# Substitutions in an antibody Fv against a streptococcal DHHA1 protein

The target, from a Streptococcus DHHA1 domain-containing protein: AMSGIDATFVVSKNTQGYVSISARSRSKINVQRIMENMGGGGHFNLSAAQIKDLTVAEVTRKLNQEIIDEVIKKEEVIVE

The starting antibody Fv: VH: QVQLKQSDAELVKPGASVKISCKASGYTFTRYAMHWVKQKPEQGLDWIGYINAYFGVVKYNEKFKDKVTLTADKSSSTASMHLNSLTSEDSAVYFCKRSYYSDYYWGQGTTLTVSS VL: DILMTQSHKFMSTSVGDRVSITCKASQDILYLLAWYQQKPGRSPKVLIYSADNRYTGVPDRFTGSGSGTDFTLTISNVQSEDLTDYFCQQEYSTHRTFGVGTKLELK

Computed backbone of the complex, before any changes:
Amino acid sequence: AMSGIDATFVVSKNTQGYVSISARSRSKINVQRIMENMGGGGHFNLSAAQIKDLTVAEVTRKLNQEIIDEVIKKEEVIVE
Amino acid sequence: QVQLKQSDAELVKPGASVKISCKASGYTFTRYAMHWVKQKPEQGLDWIGYINAYFGVVKYNEKFKDKVTLTADKSSSTASMHLNSLTSEDSAVYFCKRSYYSDYYWGQGTTLTVSS
Amino acid sequence: DILMTQSHKFMSTSVGDRVSITCKASQDILYLLAWYQQKPGRSPKVLIYSADNRYTGVPDRFTGSGSGTDFTLTISNVQSEDLTDYFCQQEYSTHRTFGVGTKLELK
């Protein structure tokens, strides 16, 4: 599981063999957009995804890339 | 330059099925979810669902889950929407769209007319 | 579902006027609202995203404001090409929802 000041992501494997992500945002990070890119969804501050046929390590790597991309994209908009 | 090019207008009979396609260019097709929207005159717009081509995952508005099937072909960068058991209530303009933060891209729309 | 309400289906105005179109969300959607312009037979064209950010190429006479549940699109110095349809969309949730639109027409 990863935590940041603005958002928390918990990645775990459930008993059905899926990798689950639960995501909660405290303010700035839009976890809904991140989870759509992970094949899930929800609301801005509370979203989830379930992913078949990948390991926790593989899902975590993709998730980290999506988090980085969301942070970079948000910074670009603010600078404008 | 990002472009979403949709298939041509369709005139079909009740009870038939139809496939509406949306070919994406100018970006990595699997990077962003592709959403679909239905627009009827006087009734506004309804979100149909999305497809995530990277994971092969589809999410549907419950209202459309028995009417619509969303697919994607990564090799041709094409998202498709299949509508079954057509009735006059399915007559509408259908759009594909990709939106992420400050980037807003809509297809040109595909008009479906279901008529006896 | 998050209901998006535009209270006026039609609004009358004159070229050169200032008009404000409102959109109300049934729950707090923070700033996650877009405004679209749509001309007959065309795709929606985004004007404003994230409540108050003008999209590239949109004239500065279009201004978005509001947050939470109450949002406003203001058109100053209305031009003849502005006499068309406007609708809002929330992007707070994956299940996107839209206002039914407001048609701006000549007084």
């Amino acid at each position: 599981a990863m935590s940041g000041i603005d958002a928390t992501f918990v990645v775990s494997k459930n008993t059905q063999g899926y990798v689950s992500i639960s995501a909660r945002s405290r303010s700035k990070i839009n976890v809904q957009r991140i989870m759509e890119n992970m094949g899930g969804g929800g609301h801005f501050n509370l979203s989830a995804a379930q992913i078949k046929d990948l390991t926790v390590a593989e899902v975590t790597r993709k998730l980290n890339q999506e988090i980085i991309d969301e942070v970079i994209k948000k910074e670009e908009v603010i600078v404008e | 330059q990002v472009q979403l090019k949709q298939s041509d207008a369709e005139l079909v009979k009740p009870g038939a099925s139809v496939k509406i396609s949306c070919k994406a260019s100018g970006y990595t097709f699997t990077r962003y979810a592709m959403h679909w929207v239905k627009q009827k005159p006087e009734q506004g717009l309804d979100w149909i669902g999305y497809i995530n081509a990277y994971f092969g995952v589809v999410k549907y508005n419950e209202k459309f889950k028995d009417k619509v099937t969303l697919t994607a072909d990564k090799s041709s960068s094409t998202a498709s929407m299949h509508l079954n058991s057509l009735t006059s209530e399915d007559s509408a303009v259908y759009f594909c769209k990709r939106s992420y933060y400050s980037d807003y891209y809509w297809g040109q729309g595909t008009t479906l007319t279901v008529s006896s | 579902d998050i209901l998006m309400t535009q209270s006026h289906k039609f609004m009358s105005t004159s070229v050169g006027d200032r008009v404000s179109i409102t959109c109300k969300a049934s729950q707090d959607i923070l700033y996650l609202l877009a405004w679209y312009q749509q001309k007959p037979g065309r795709s929606p064209k985004v004007l404003i995203y994230s409540a108050d950010n003008r999209y590239t190429g949109v004239p500065d006479r279009f201004t978005g404001s509001g947050s939470g549940t109450d949002f406003t699109l203001t058109i100053s110095n209305v031009q003849s090409e502005d006499l068309t349809d406007y609708f809002c969309q929330q992007e707070y949730s994956t299940h996107r929802t839209f206002g039914v639109g407001t048609k701006l027409e000549l007084k």

The site centres on a helical stretch of the target carrying Gln32, Arg33 and Glu36, and the following loop from Gly39 to Phe44. Lys62, Glu66 and Asp69 form a charged helical flank.

Every structure and outcome here is a computational prediction, and none comes from an assay. Numbering runs sequentially along each chain, without an antibody scheme. Antibody residues are marked VH or VL, and unmarked numbered residues belong to the target. Each variant is built on the incumbent, the best design so far, and compared with it.

## VL Y92G

Q: What happens when glycine replaces this CDR-L3 tyrosine?

A: Predicted affinity increases, and the variant becomes the incumbent. The tyrosine lies against His43 and Phe44 and hydrogen-bonds to Asn45. Glycine keeps only the backbone bond with Phe44, while VL Tyr31 gains a bond to the Lys28 backbone. Removing the side chain may let the loops settle more comfortably.

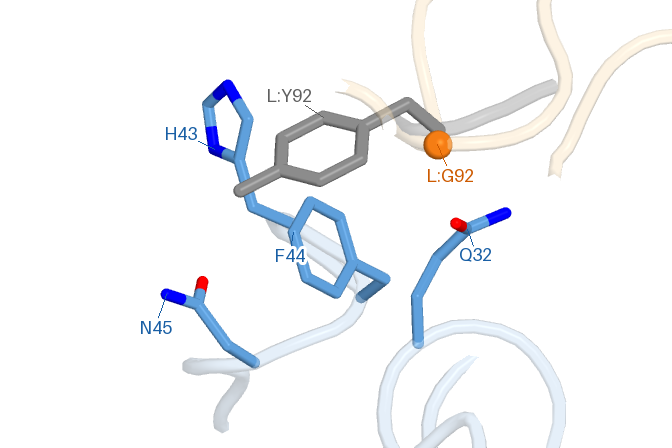
VL Y92G, with the old side chain in gray, the new residue in orange, and target Gln32, His43, Phe44 and Asn45 in blue. In every panel, a dashed line is a polar contact in that particular model; some don't hold up in repeat predictions, and the text doesn't count them.

## VL T94R

Q: How does arginine fare two positions along?

A: It brings a large predicted loss. Threonine hydrogen-bonds to Glu36 and the Gly42 backbone. With arginine, the complex cannot be modelled reliably, so crowding by the long side chain is only a guess.

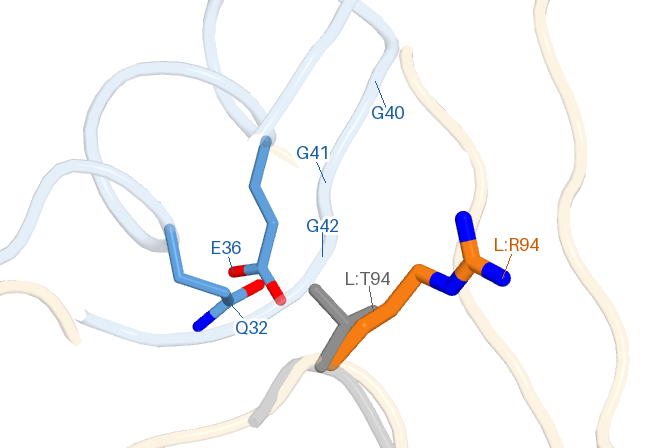
VL T94R with target Gln32, Glu36 and Gly40 to Gly42.

## VH F55L

Q: What does leucine do in place of this CDR-H2 phenylalanine?

A: It is expected to reduce affinity. Both residues rest against Met38 and Ile51, but only phenylalanine reaches Lys62. The larger ring probably covers this hydrophobic patch better.

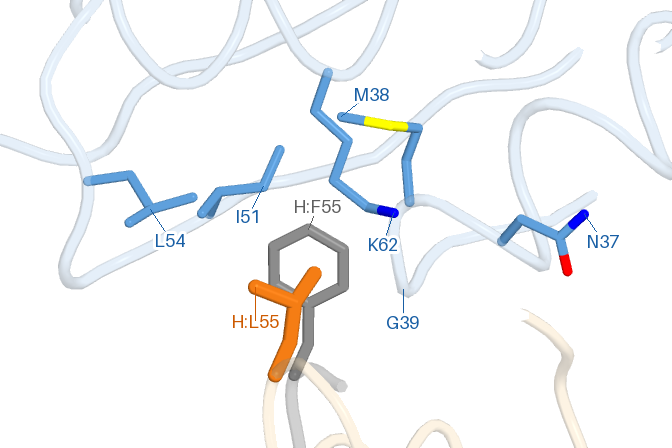
VH F55L with target Met38, Ile51, Leu54 and Lys62.

## VL L30I

Q: And exchanging leucine for its isomer in CDR-L1?

A: The substitution is predicted to be neutral and is not kept. Either side chain touches Phe44, apparently regardless of where it branches.

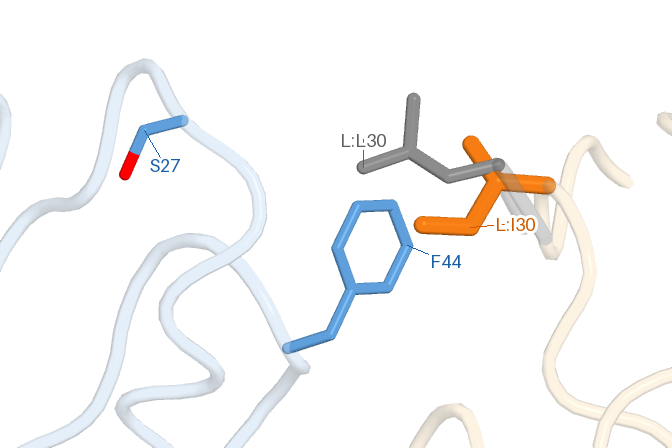
VL L30I with target Ser27 and Phe44.

## VL G92T

Q: What if the new CDR-L3 glycine becomes threonine?

A: Predicted affinity decreases. Threonine keeps the backbone bond with Phe44 and adds packing against it, so the contacts offer little explanation. Since glycine outperforms both tyrosine and threonine, the position may favor backbone freedom or minimal bulk.

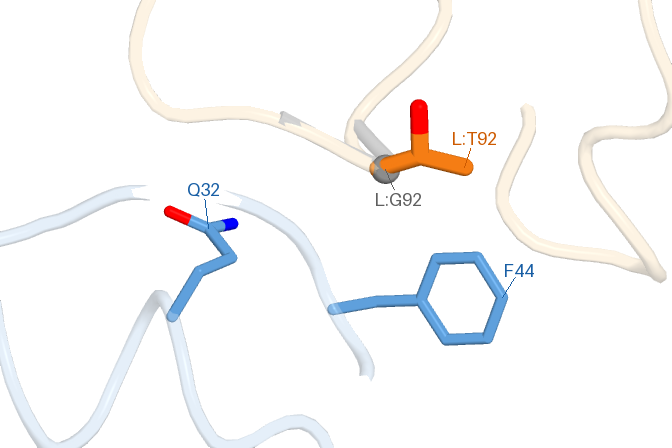
VL G92T with target Gln32 and Phe44.

## VH A33P

Q: How does proline compare with alanine in CDR-H1?

A: It gives a large predicted gain and is carried forward. Alanine's backbone hydrogen bond to Asn37 gives way to proline packing against Glu36. Elsewhere, VH Tyr101 gains a bond to Arg33, and VH Arg31 no longer sits near the similarly charged Lys62. Proline may hold the loop in a shape that suits the helix.

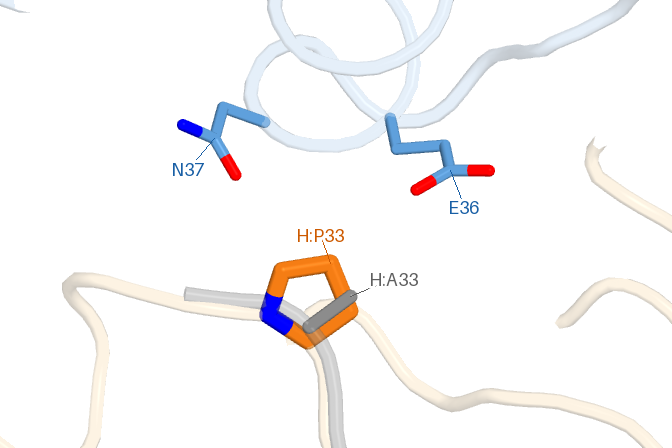
VH A33P with target Glu36 and Asn37.

## VL L32F and VL S93D

Q: What comes of pairing phenylalanine in CDR-L1 with aspartate in CDR-L3?

A: Predicted affinity is essentially unchanged, and the incumbent stays. Phenylalanine retains leucine's contact with Phe44 and adds Asn30. Aspartate hydrogen-bonds to His43, which serine simply rests against. Extra contacts need not mean a better design.

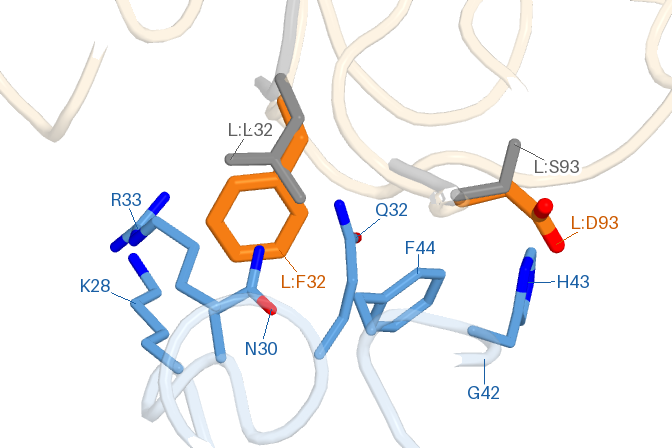
VL L32F and VL S93D with target Asn30, Gln32, His43 and Phe44.

## VH S102P and VL L30S

Q: What about proline in CDR-H3 together with serine in CDR-L1?

A: The pair is predicted to improve binding and joins the incumbent. VH Pro102 only grazes Arg33, where its predecessor has no lasting contact, and VL Ser30 still touches Phe44. Nearby, VH Tyr100 and VH Tyr101 give up contacts around Glu70 and Lys73. Both now hydrogen-bond to Asn30, and the former also to Gln32. Proline may reshape CDR-H3, but neither substitution is tested alone.

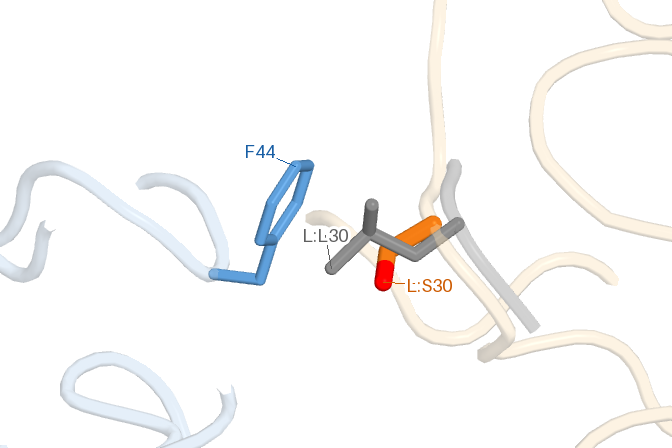
VL L30S with target Phe44.

## VH N52Q and VH V57L

Q: What follows from lengthening two CDR-H2 side chains?

A: There is no clear predicted change, so neither is kept. Asparagine bonds to the backbones of Glu36 and Asn37, whereas glutamine retains only the Asn37 bond. Leucine extends valine's Gly39 contact to Ile51. Gains and losses may cancel.

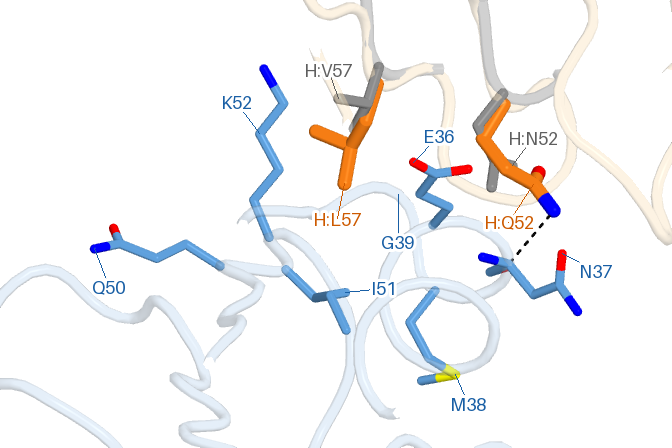
VH N52Q and VH V57L with target Glu36, Asn37, Gly39 and Ile51.

## VH F55V and VL R96F

Q: How do valine in CDR-H2 and phenylalanine in CDR-L3 fare together?

A: They are predicted to be deleterious. Valine scarcely reaches the patch of Met38, Ile51 and Leu54 that VH Phe55 covers. VL Phe96 loses arginine's salt bridge to Glu36 and finds no stable partner. Either loss could contribute.

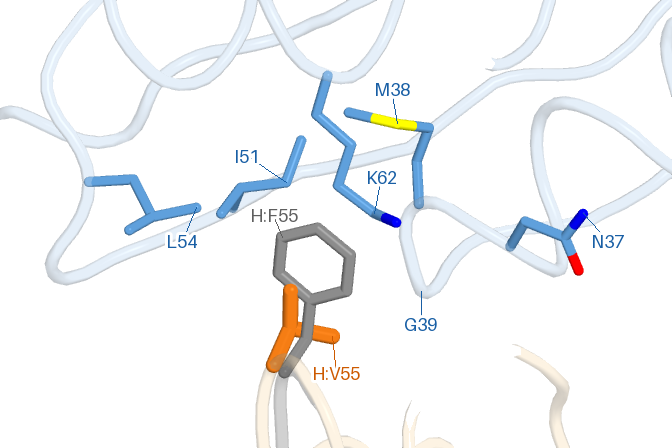
VH F55V with target Met38, Ile51, Leu54 and Lys62.

## VL S93P

Q: What does proline do in place of this CDR-L3 serine?

A: Predicted affinity decreases sharply. Packing against His43 survives, but this residue's backbone bond to Gln32 disappears, as do the bonds from VH Tyr100 to Gln32 and VH Tyr101 to Asn30. Proline lacks an amide hydrogen and restricts the backbone, which probably suits this closely bonded loop poorly.

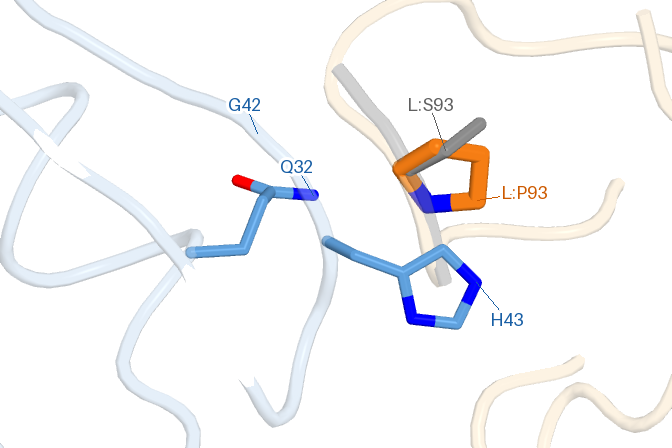
VL S93P with target Gln32, Gly42 and His43.

## VH D103E

Q: What is the effect of a longer acidic side chain in CDR-H3?

A: Predicted binding holds level, and aspartate stays. Although it pairs with Lys73 in the starting design, neither acid makes a persistent target contact in this background.

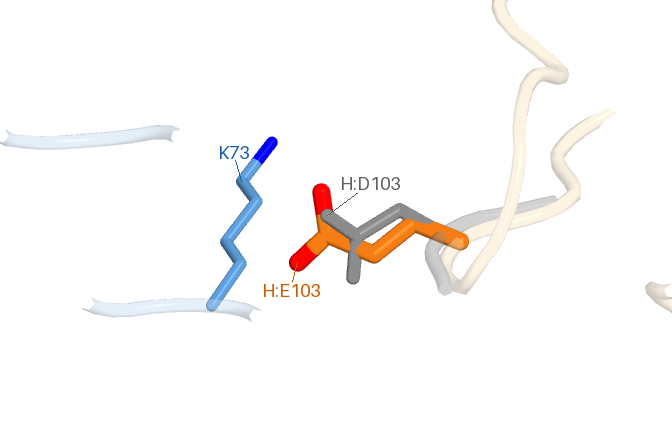
VH D103E with target Lys73.

## VH N52E and VL E91Q

Q: What if CDR-H2 gains an acid while CDR-L3 loses one?

A: The combination is predicted to impair binding. VH Glu52 still touches Gly39 but loses asparagine's bonds to the Glu36 and Asn37 backbones, plausibly because a carboxylate cannot donate hydrogen bonds. VL Gln91 preserves the backbone bond to Gln32. This points toward the VH substitution without isolating it.

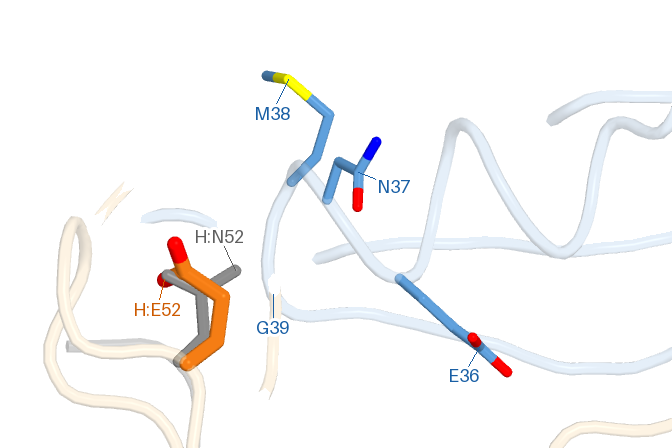
VH N52E with target Glu36 to Gly39.

## VH H35W

Q: How does tryptophan compare with this CDR-H1 histidine?

A: The result is a predicted loss. Tryptophan presses against Glu36, which histidine only brushes, but the CDR-H3 tyrosines lose their bonds to Asn30 and Gln32. Its bulk may displace that loop.

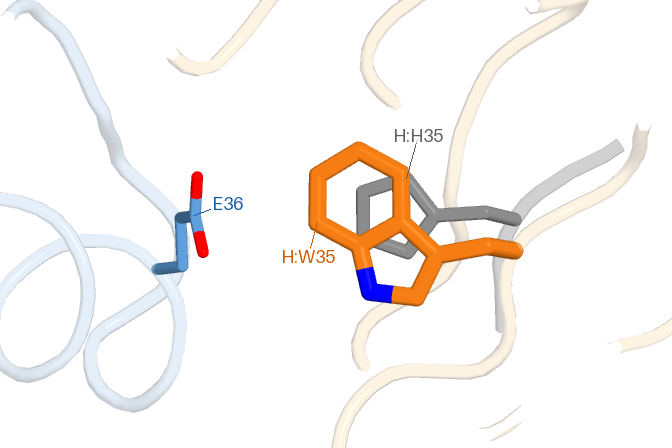
VH H35W with target Glu36.

## VH Y54R and VL R96K

Q: What happens with arginine in CDR-H2 and lysine in CDR-L3?

A: Together they are expected to reduce affinity. VH Arg54 gains a salt bridge to Glu66, but trades tyrosine's packing against Lys62 for a likely charge repulsion. VL Lys96 keeps the Glu36 salt bridge and adds a bond to Gln32, while VH Tyr100 loses its own. The two effects cannot be separated.

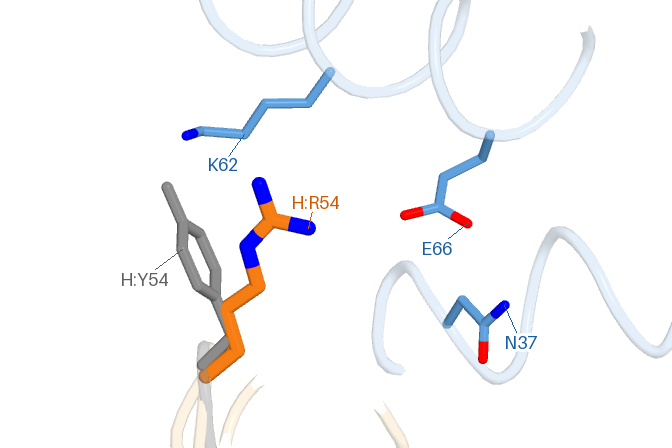
VH Y54R with target Asn37, Lys62 and Glu66.

## VL T94A

Q: What does trimming this CDR-L3 threonine to alanine do?

A: It is predicted to be neutral, and threonine stays. Alanine gives up the side-chain bonds to Glu36 and Gly42, but its backbone still pairs with Gly42 and now bonds to Gln32. Alongside the arginine variant, this suggests that small size matters more than the hydroxyl.

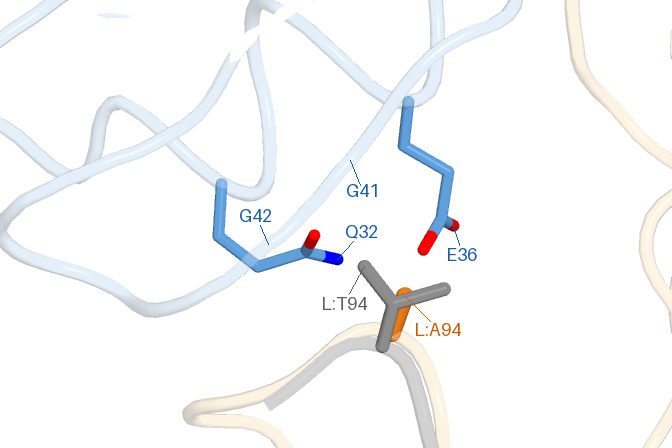
VL T94A with target Gln32, Glu36, Gly41 and Gly42.

## The resulting design

The best design carries VH A33P, VH S102P, VL L30S and VL Y92G. It shows a large predicted gain over the start, with a confidently modelled interface.

Its sequence: VH: QVQLKQSDAELVKPGASVKISCKASGYTFTRYPMHWVKQKPEQGLDWIGYINAYFGVVKYNEKFKDKVTLTADKSSSTASMHLNSLTSEDSAVYFCKRSYYPDYYWGQGTTLTVSS VL: DILMTQSHKFMSTSVGDRVSITCKASQDISYLLAWYQQKPGRSPKVLIYSADNRYTGVPDRFTGSGSGTDFTLTISNVQSEDLTDYFCQQEGSTHRTFGVGTKLELK

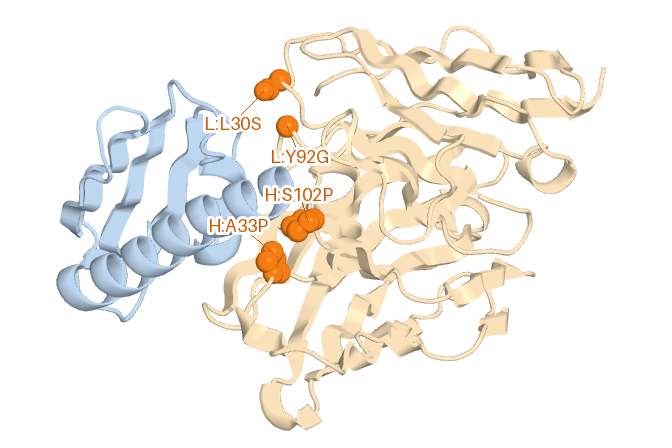
The whole complex, with the target in pale blue, the Fv in pale orange and the substituted side chains as orange spheres.

## What this target wants from a binder

Along Gln32 and the Gly42 to Phe44 stretch, the predictions favor a CDR-L3 that engages through its backbone: glycine at VL 92, no proline at VL 93, and a small residue at VL 94. VL 30, beside Phe44, appears more permissive.

Around Glu36, they favor proline at VH 33, the largest gain from one substitution, and histidine over bulky tryptophan at VH 35. Paired substitutions suggest, less firmly, a hydrogen-bond donor at VH 52, a positive charge at VL 96, and tyrosines at VH 100 and VH 101 turned toward Asn30, Gln32 and Arg33.

Over Met38, Ile51 and Lys62, they favor phenylalanine at VH 55 over smaller aliphatic residues, and possibly tyrosine over a positive charge at VH 54. Adding bulk merely to make contacts is best avoided, since several variants that touch more of the target locally bring no predicted gain.